Target, a bacterial BrnT family toxin: MKIEYAPDKAAANSSNHEGVTFEEAKQVLLDPYVLTREDVDADGEQRFVSLGMGDKGRILIVVWTLRGDFVRLISAWKANQPQKKRYEQQF

Starting antibody Fv, with its heavy (HC) and light (LC) chains each numbered sequentially: VH: QVQLVQSGAEVKKPGASVKVSCKASGYSFALSFFHWVRQAPGQGLEWMGRIYTLSDFTKYAPRLQDRVTMTRDTSTSTVYMELSSLRSEDTAVYYCARTLGTRSFYWGQGTTVTVSS VL: DVVMTQSPLSLPVTLGQPASISCKSSQSLVDVLGNTYLNWFQQRPGQSPRRLIYEGSKRDSGVPDRFSGSGSGTDFTLKISRVEAEDVGVYYCMQDLKIPLTFGQGTRLEIK

The two are predicted to dock like this:
Amino acid sequence: MKIEYAPDKAAANSSNHEGVTFEEAKQVLLDPYVLTREDVDADGEQRFVSLGMGDKGRILIVVWTLRGDFVRLISAWKANQPQKKRYEQQF
Amino acid sequence: QVQLVQSGAEVKKPGASVKVSCKASGYSFALSFFHWVRQAPGQGLEWMGRIYTLSDFTKYAPRLQDRVTMTRDTSTSTVYMELSSLRSEDTAVYYCARTLGTRSFYWGQGTTVTVSS
Amino acid sequence: DVVMTQSPLSLPVTLGQPASISCKSSQSLVDVLGNTYLNWFQQRPGQSPRRLIYEGSKRDSGVPDRFSGSGSGTDFTLKISRVEAEDVGVYYCMQDLKIPLTFGQGTRLEIK
């Protein structure tokens, strides 16, 4: 599985979201405790919203979509307190 | 649309092992949880465990943890469930099921495993 | 483990009449974000299970609108507004909030 992103969008994400990089966000998709839901607000192309642990030990929200054989990252940011609690509720 | 095609029926003796396959077609394989659920004759559904195909991480039901192994082969989009030290009580239909998000829940056709002397 | 208890276990119904199946969980199936982790499955004779309802009340794709799910917290109900012959089978509730995933005992729906 390839996980890809546009370099310009990766740079914007870091600027807009407290330094969260798409490289950190990739690791959320490798988290065996990842919680994924369909993005109900998306129109057209199906998007997914994943809640999980990044490689810096923080819980993130990652928006992504499938394009053929690869995953395209769209945005990522730190989970808020209720989202962190939801993730932690699994233990 | 995702289809899950399981391997054929098996007849085994007590003490043997069985390995059931579940081949996924269509949707991306590597981002899914695959669950195994069994159903003894005339009985309800029992969850056996799951595998996350991107990281090969598994979780098993505690009652089966010592006897069940789940693996995947990404090159063939196939997951496997192996149950060892078979007993007559393991006679059941074994289902694989695939989830991605909350809206995707697909079942395989089931594999009958019969354990008899 | 989350214990799922269904009632009734056997449900004979006259064609065209409504049917109602109850499912009770040993703990709340609603997470801190307000999402509900309750599913209903139908298993027709000789077939794999098929999901009817997810997230407590949402119909899965292709499910006729005579099936509806309701409830909150620990108490859930599946309703069939008008039972048809093709509805014969066993119905299971299942929770997917916590591992291990757990099912109710099943409710066998039969035409009397």
């Amino acid at each position: 599985m390839k996980i890809e992103y546009a370099p310009d969008k990766a740079a914007a994400n870091s600027s807009n979201h407290e330094g969260v990089t798409f490289e950190e966000a990739k690791q959320v998709l490798l988290d065996p405790y990842v919680l994924t839901r369909e993005d109900v607000d998306a129109d057209g192309e199906q998007r997914f919203v994943s809640l999980g642990m990044g490689d810096k030990g923080r819980i993130l929200i990652v928006v992504w979509t499938l394009r053929g054989d690869f995953v395209r990252l769209i945005s990522a940011w730190k989970a808020n307190q209720p989202q962190k609690k939801r993730y932690e509720q699994q233990f | 649309q995702v289809q899950l095609v399981q391997s054929g029926a098996e007849v085994k003796k007590p003490g043997a092992s069985v390995k059931v396959s579940c081949k996924a077609s269509g949707y991306s394989f590597a981002l899914s949880f695959f669950h195994w659920v069994r159903q003894a004759p005339g009985q309800g559904l029992e969850w056996m465990g799951r595998i996350y195909t991107l990281s090969d991480f598994t979780k098993y039901a505690p009652r089966l943890q010592d006897r069940v192994t789940m693996t995947r082969d990404t090159s063939t989009s196939t997951v496997y469930m192996e149950l060892s030290s078979l007993r007559s009580e393991d006679t059941a239909v074994y289902y694989c099921a695939r989830t991605l998000g909350t809206r995707s829940f697909y079942w395989g056709q089931g594999t009958t495993v019969t354990v008899s002397s | 483990d989350v214990v799922m208890t269904q009632s009734p276990l056997s449900l004979p119904v006259t064609l065209g009449q409504p049917a109602s199946i109850s499912c009770k969980s040993s703990q709340s199936l609603v997470d801190v974000l307000g999402n509900t982790y309750l599913n209903w499955f139908q298993q027709r004779p000789g077939q794999s299970p098929r999901r009817l309802i997810y997230e407590g009340s949402k119909r899965d794709s292709g499910v006729p609108d005579r099936f509806s799910g309701s409830g909150s917290g620990t108490d859930f109900t599946l309703k069939i507004s008008r039972v048809e012959a093709e509805d014969v089978g066993v119905y299971y509730c299942m929770q997917d909030l916590k591992i291990p995933l757990t099912f109710g005992q099943g409710t066998r729906l039969e035409i009397k």

All structures and binding outcomes here are computed predictions, not measurements.

The first variant combines HC S28->P, LC L33->D and LC Y37->G. In the starting design, our initial reference, HC S28 touches target L66, LC L33 lies against target P82, Q83 and R86, and LC Y37 hydrogen-bonds to R86. Binding probably deteriorates sharply. HC P28 keeps its contact, but LC D33 only grazes R86 and LC G37 has no stable partner. Lost packing around R86 is a plausible cause, though no substitution is isolated.

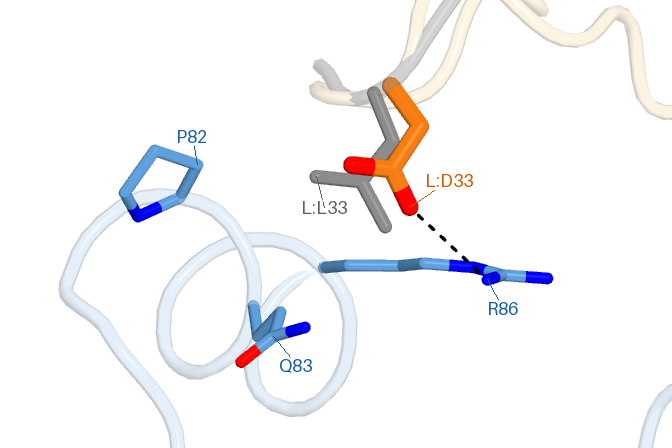
LC L33->D near target P82, Q83 and R86, with the old side chain gray, the new one orange and target residues blue. Each close-up shows one of several predicted models, with close polar atoms joined by dashes; the text goes by what most predictions agree on, which may be fewer bonds.

LC Y37->E alone replaces the ring that rests on and hydrogen-bonds to target R86. It is a predicted loss for binding. The glutamate forms a salt bridge with R86, which in this background apparently does not repay the loss of tyrosine.

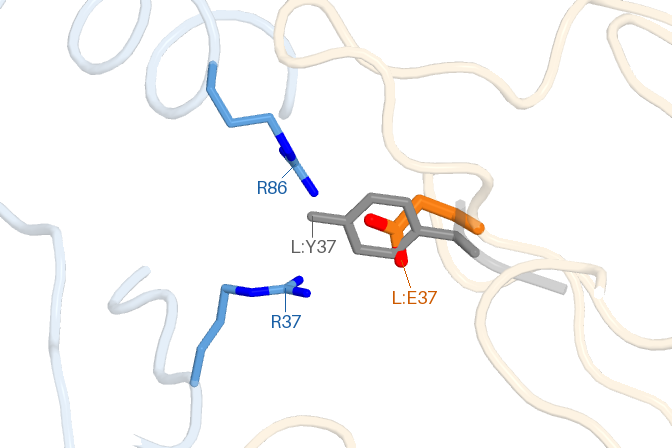
LC Y37->E beside target R37 and R86.

Next come HC F57->M, LC V32->N and LC L33->N. HC F57 touches target P32, while the two LC residues cover target P82, Q83, K85 and R86. Modelled binding deteriorates greatly versus the reference. No reliable complex emerges, so the cost of removing nonpolar cover from that helix remains a guess.

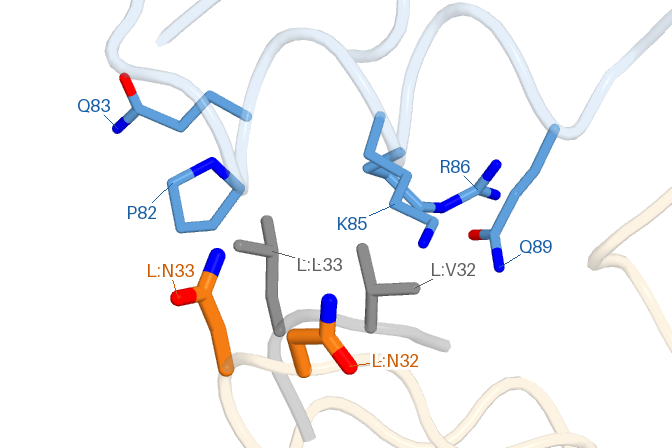
LC V32->N and L33->N with target P82, Q83, K85, R86 and Q89.

HC F33->N, Y52->F and L54->N alter one patch. HC F33 touches target V34, HC L54 touches target L29 and L30, and HC Y52 spans this stretch, hydrogen-bonding to the L29 backbone. Predicted affinity trails that of the reference. HC N33 disengages and F52 lacks the bonding hydroxyl, although N54 now bonds to the same backbone. That replacement seems insufficient to offset the combined losses.

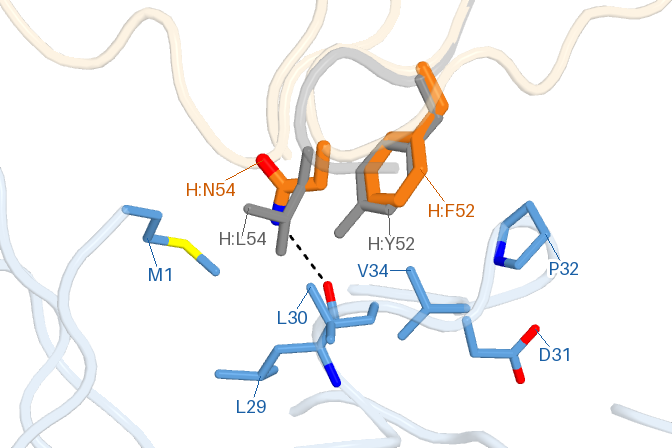
HC Y52->F and L54->N with target M1, L29 to P32, and V34.

HC L100->R, HC R103->Y and LC E55->R change, respectively, a contact with target F48, a residue whose backbone bonds to target E38, and a salt bridge with target R37. Should the binder carry all three, its affinity is expected to fall steeply. The binding geometry becomes uncertain. Positive charge facing a hydrophobic ring, or another arginine, could be responsible.

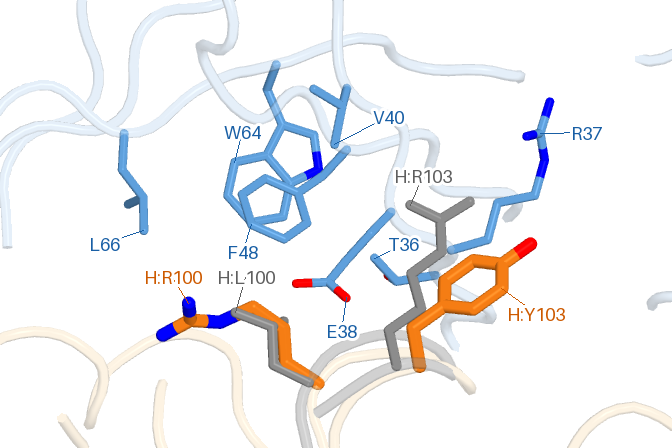
HC L100->R and R103->Y among target residues including E38, F48 and W64.

HC R103->E reverses the charge of the residue lying against target E38. For this variant, binding probably deteriorates severely. The two glutamates sit close together, and neighbouring HC T102 loses its hydrogen bonds to E38, suggesting that repulsion unsettles the loop.

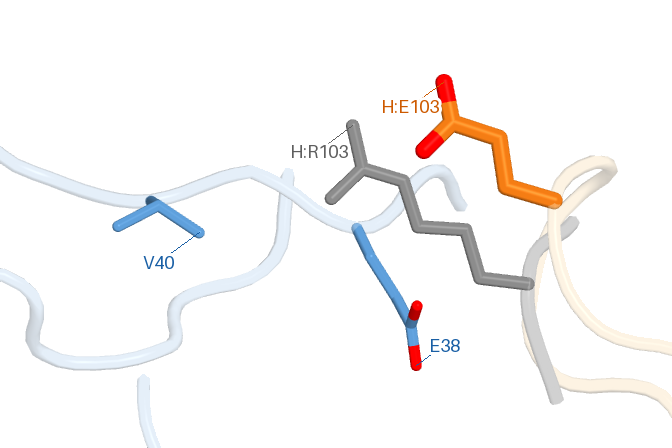
HC R103->E near target E38 and V40.

HC L54->W enlarges a side chain touching target L29 and L30, while LC Y37->R and LC E55->R replace partners of target R86 and R37. The set is a large predicted loss for binding. The binder cannot be placed with confidence. Arginines facing arginines probably repel, and the tryptophan may add crowding.

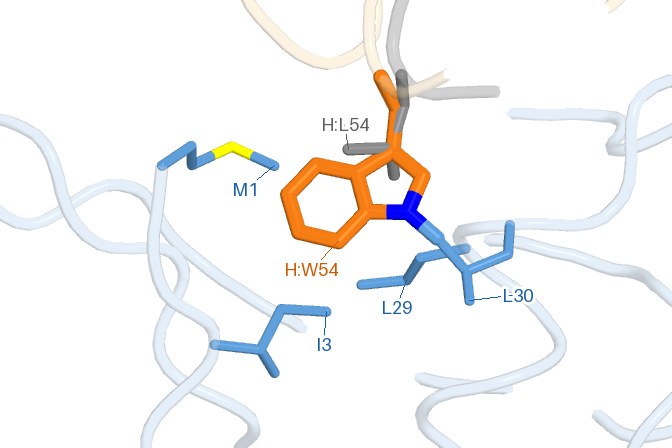
HC L54->W with target M1, I3, L29 and L30.

HC S55->V comes with LC N35->F. The serine only brushes target L30 and P32, and the asparagine lies against target R37. Computed binding improves over the reference, and both substitutions carry forward. HC V55 now settles onto L30 and P32, and LC F35 presents a ring to R37. Valine suits a nonpolar patch and aromatic rings pair well with arginine, so either could supply the gain.

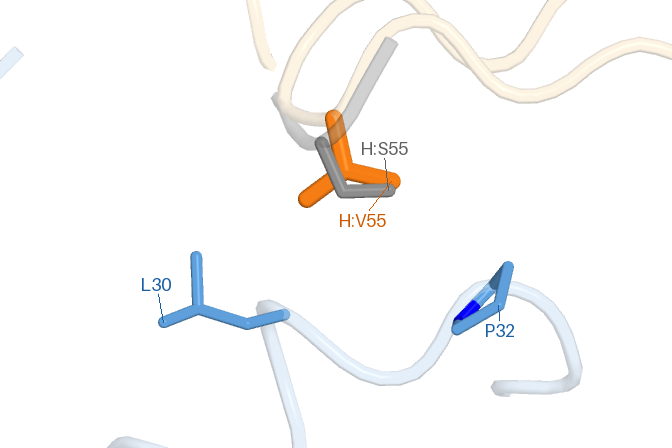
HC S55->V beside target L30 and P32.

On this new reference, HC L31->Q changes a leucine touching target W64 and V71, and HC L100->I changes one touching target F48. Predicted affinity trails the reference by a wide margin. With no dependable structure, the cause could be a polar amide on a hydrophobic surface, isoleucine's different branching, or both.

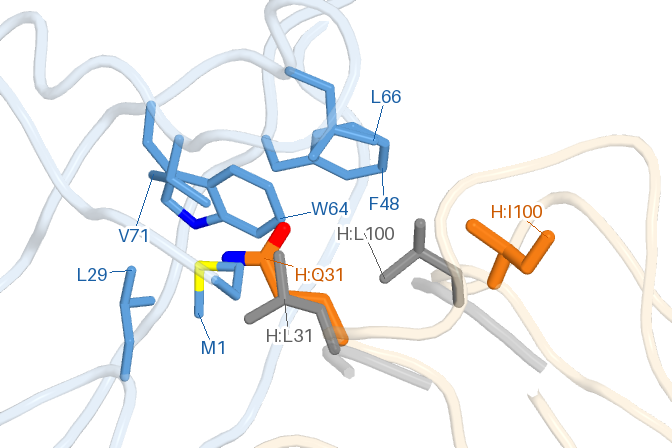
HC L31->Q and L100->I, overlaid on the earlier design's pose, near target F48, W64 and V71.

HC Y52->T shortens the residue that bonds to the target L29 backbone and touches target P32 and V34. With threonine here, affinity is expected to fall sharply. Of these contacts only P32 survives, and HC V55 loses its own contact with that proline. Threonine has a hydroxyl but probably lacks the reach to use it.

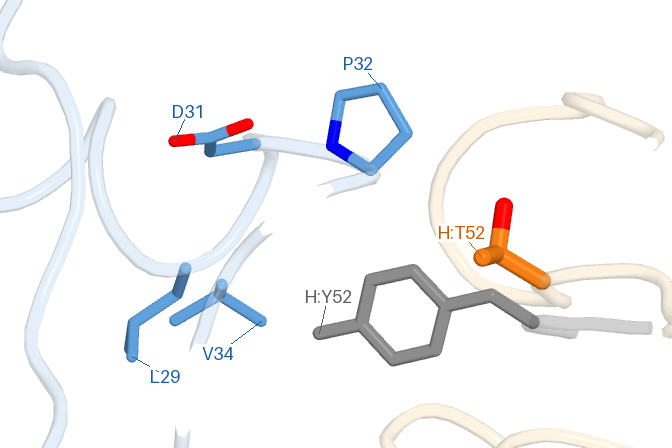
HC Y52->T with target L29, D31, P32 and V34.

HC A30->K, F57->L and T102->H come together. The alanine touches target M1, the phenylalanine touches target P32 and Y33, and the threonine rests on target R37 while bonding to E38 through both backbone and side chain. Binding probably deteriorates greatly. No convincing arrangement results. Disrupted bonding to E38 is one candidate, but the other substitutions may contribute.

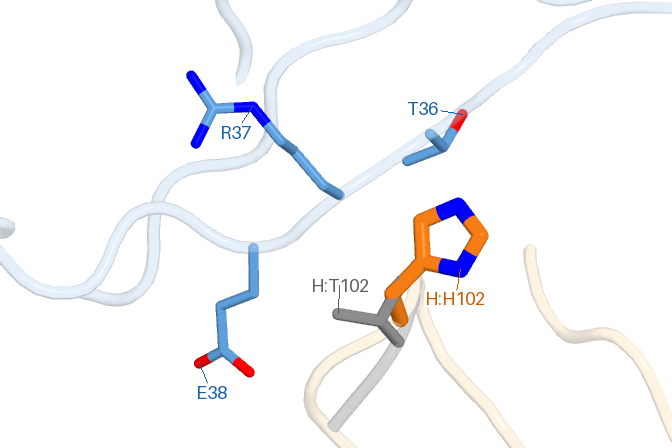
HC T102->H beside target T36, R37 and E38.

HC G101->Y adds a ring where glycine skims target T36, R37 and E38, and LC F35->Y adds a hydroxyl to the ring on R37. The pair is a large computed loss for binding. LC Y35 stays on R37, HC Y101 packs broadly as far as target F48, and HC R103 gains a salt bridge with E38. However, the hydrogen bonds to E38 from HC T102 and the R103 backbone disappear. The added bulk may shift the loop, costing more than the new contacts return.

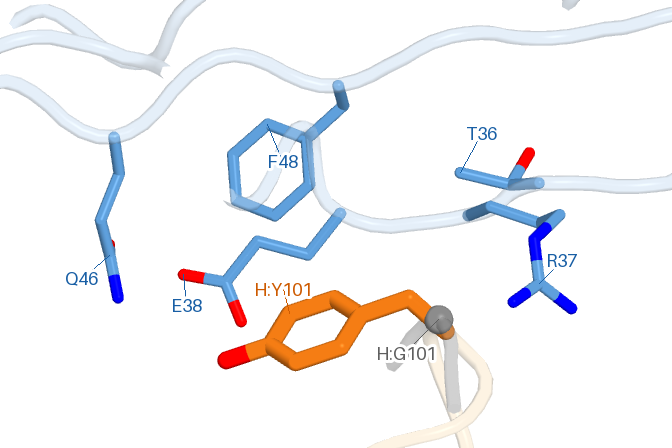
HC G101->Y with target T36, R37, E38, Q46 and F48.

HC F57->H puts a smaller, more polar ring in place of the one touching target P32 and Y33. Modelled binding improves over the reference, and the substitution is kept. Histidine touches the same residues, and HC F33 regains an earlier contact with target V34. The contacts do not clearly explain the gain.

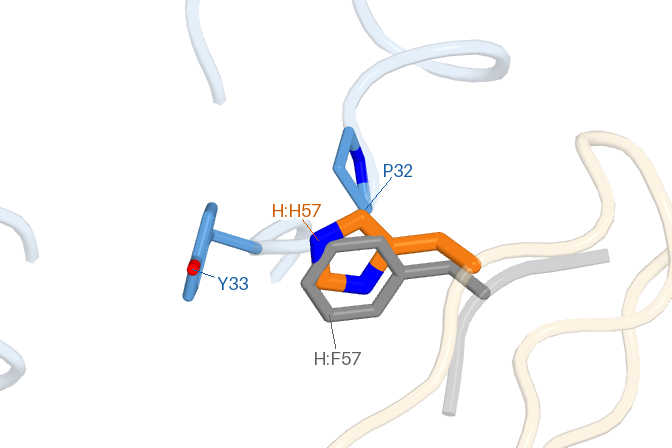
HC F57->H beside target P32 and Y33.

HC Y52->D replaces the tyrosine that now covers target D31, P32 and V34 and bonds to the L29 backbone. Predicted affinity falls far short of the reference. The complex is no longer well defined. Aspartate probably cannot span the patch, and its charge may repel target D31.

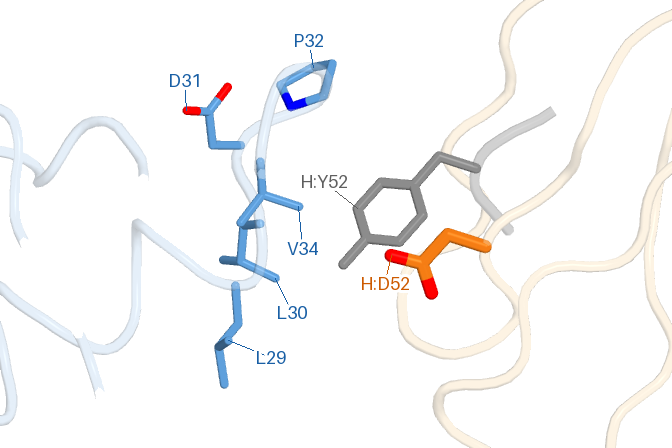
HC Y52->D with target L29 to P32 and V34.

LC V32->S, Y37->E and P100->L are combined. The valine touches target K85 and R86, the tyrosine bonds to R86, and the proline has no consistent target contact. Should the binder carry these, its affinity is expected to rise, and the variant becomes the reference. LC S32 hydrogen-bonds to the backbone of target P82 and R86, and through its own backbone to target Q89. LC E37 forms salt bridges with target R37 and R86, while LC L100 still has no steady partner. Since Y37->E alone was unfavourable earlier, context appears to matter: its companions may outweigh its cost, or the altered surroundings may help it reach both arginines.

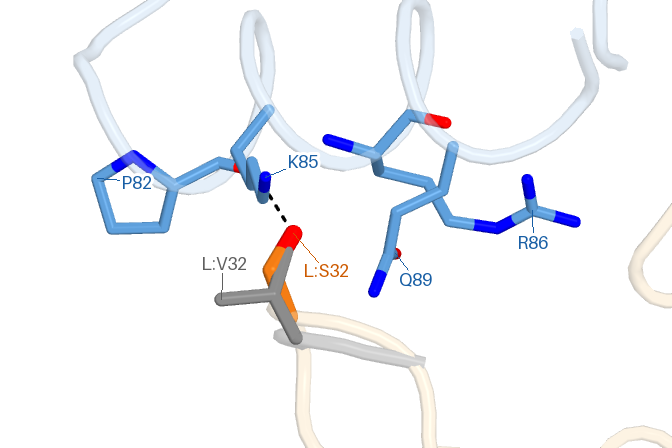
LC V32->S with target P82, K85, R86 and Q89.

HC Y52->P, LC S32->G and LC I99->Y follow. The tyrosine and serine both bond to target backbone, and the isoleucine touches target Y33, Q90 and F91. Binding probably deteriorates steeply. HC P52 loses steady contact and LC G32 keeps only the bond to target Q89, whereas LC Y99 preserves most of its predecessor's contacts. The missing tyrosine and serine side chains are the likelier causes.

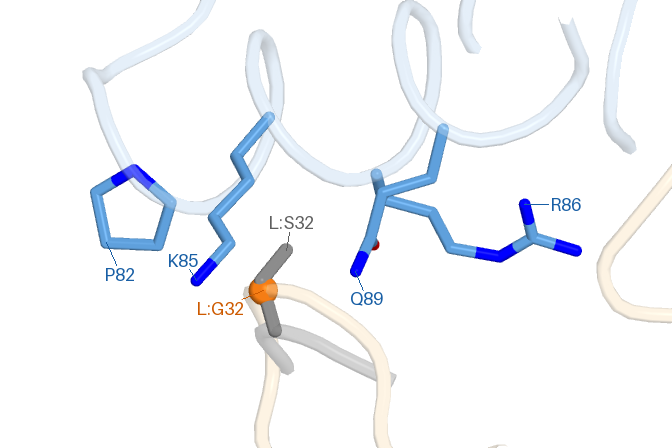
LC S32->G with target P82, K85, R86 and Q89.

The best design carries HC S55->V and F57->H with LC V32->S, N35->F, Y37->E and P100->L. It is predicted to bind far better than the start, through a confidently modelled interface.

Final sequence: VH: QVQLVQSGAEVKKPGASVKVSCKASGYSFALSFFHWVRQAPGQGLEWMGRIYTLVDHTKYAPRLQDRVTMTRDTSTSTVYMELSSLRSEDTAVYYCARTLGTRSFYWGQGTTVTVSS VL: DVVMTQSPLSLPVTLGQPASISCKSSQSLVDSLGFTELNWFQQRPGQSPRRLIYEGSKRDSGVPDRFSGSGSGTDFTLKISRVEAEDVGVYYCMQDLKILLTFGQGTRLEIK

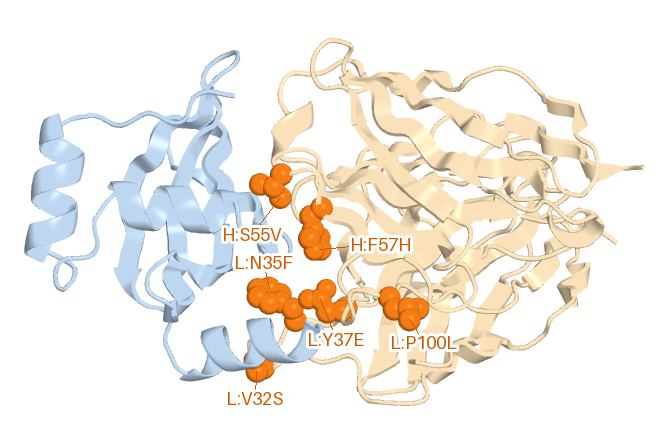
The final complex, with the target pale blue, the binder pale orange and side chains that differ from the start as orange spheres.

The predictions favor a binder that covers target L29 to V34 with rings and nonpolar side chains: tyrosine at HC 52, long enough to bond to the L29 backbone, supported by HC F33, L54, V55 and H57. They favor retaining leucines at HC 31 and 100 against target W64 and F48, and HC G101, T102 and R103 to preserve the hydrogen bonds to target E38. Around target R37 and R86, the preferred design mixes acids (LC D31, E37 and E55) with packing residues (LC L33 and F35) and a small hydroxyl at LC 32, although S32, F35 and E37 appear in improved designs only alongside other substitutions. The predictions argue against shortening HC Y52 or placing an acid at HC 103 and, less directly, against bulk at HC 101 or 102, polar replacements for the contacting leucines, and positive charge facing the target's arginines.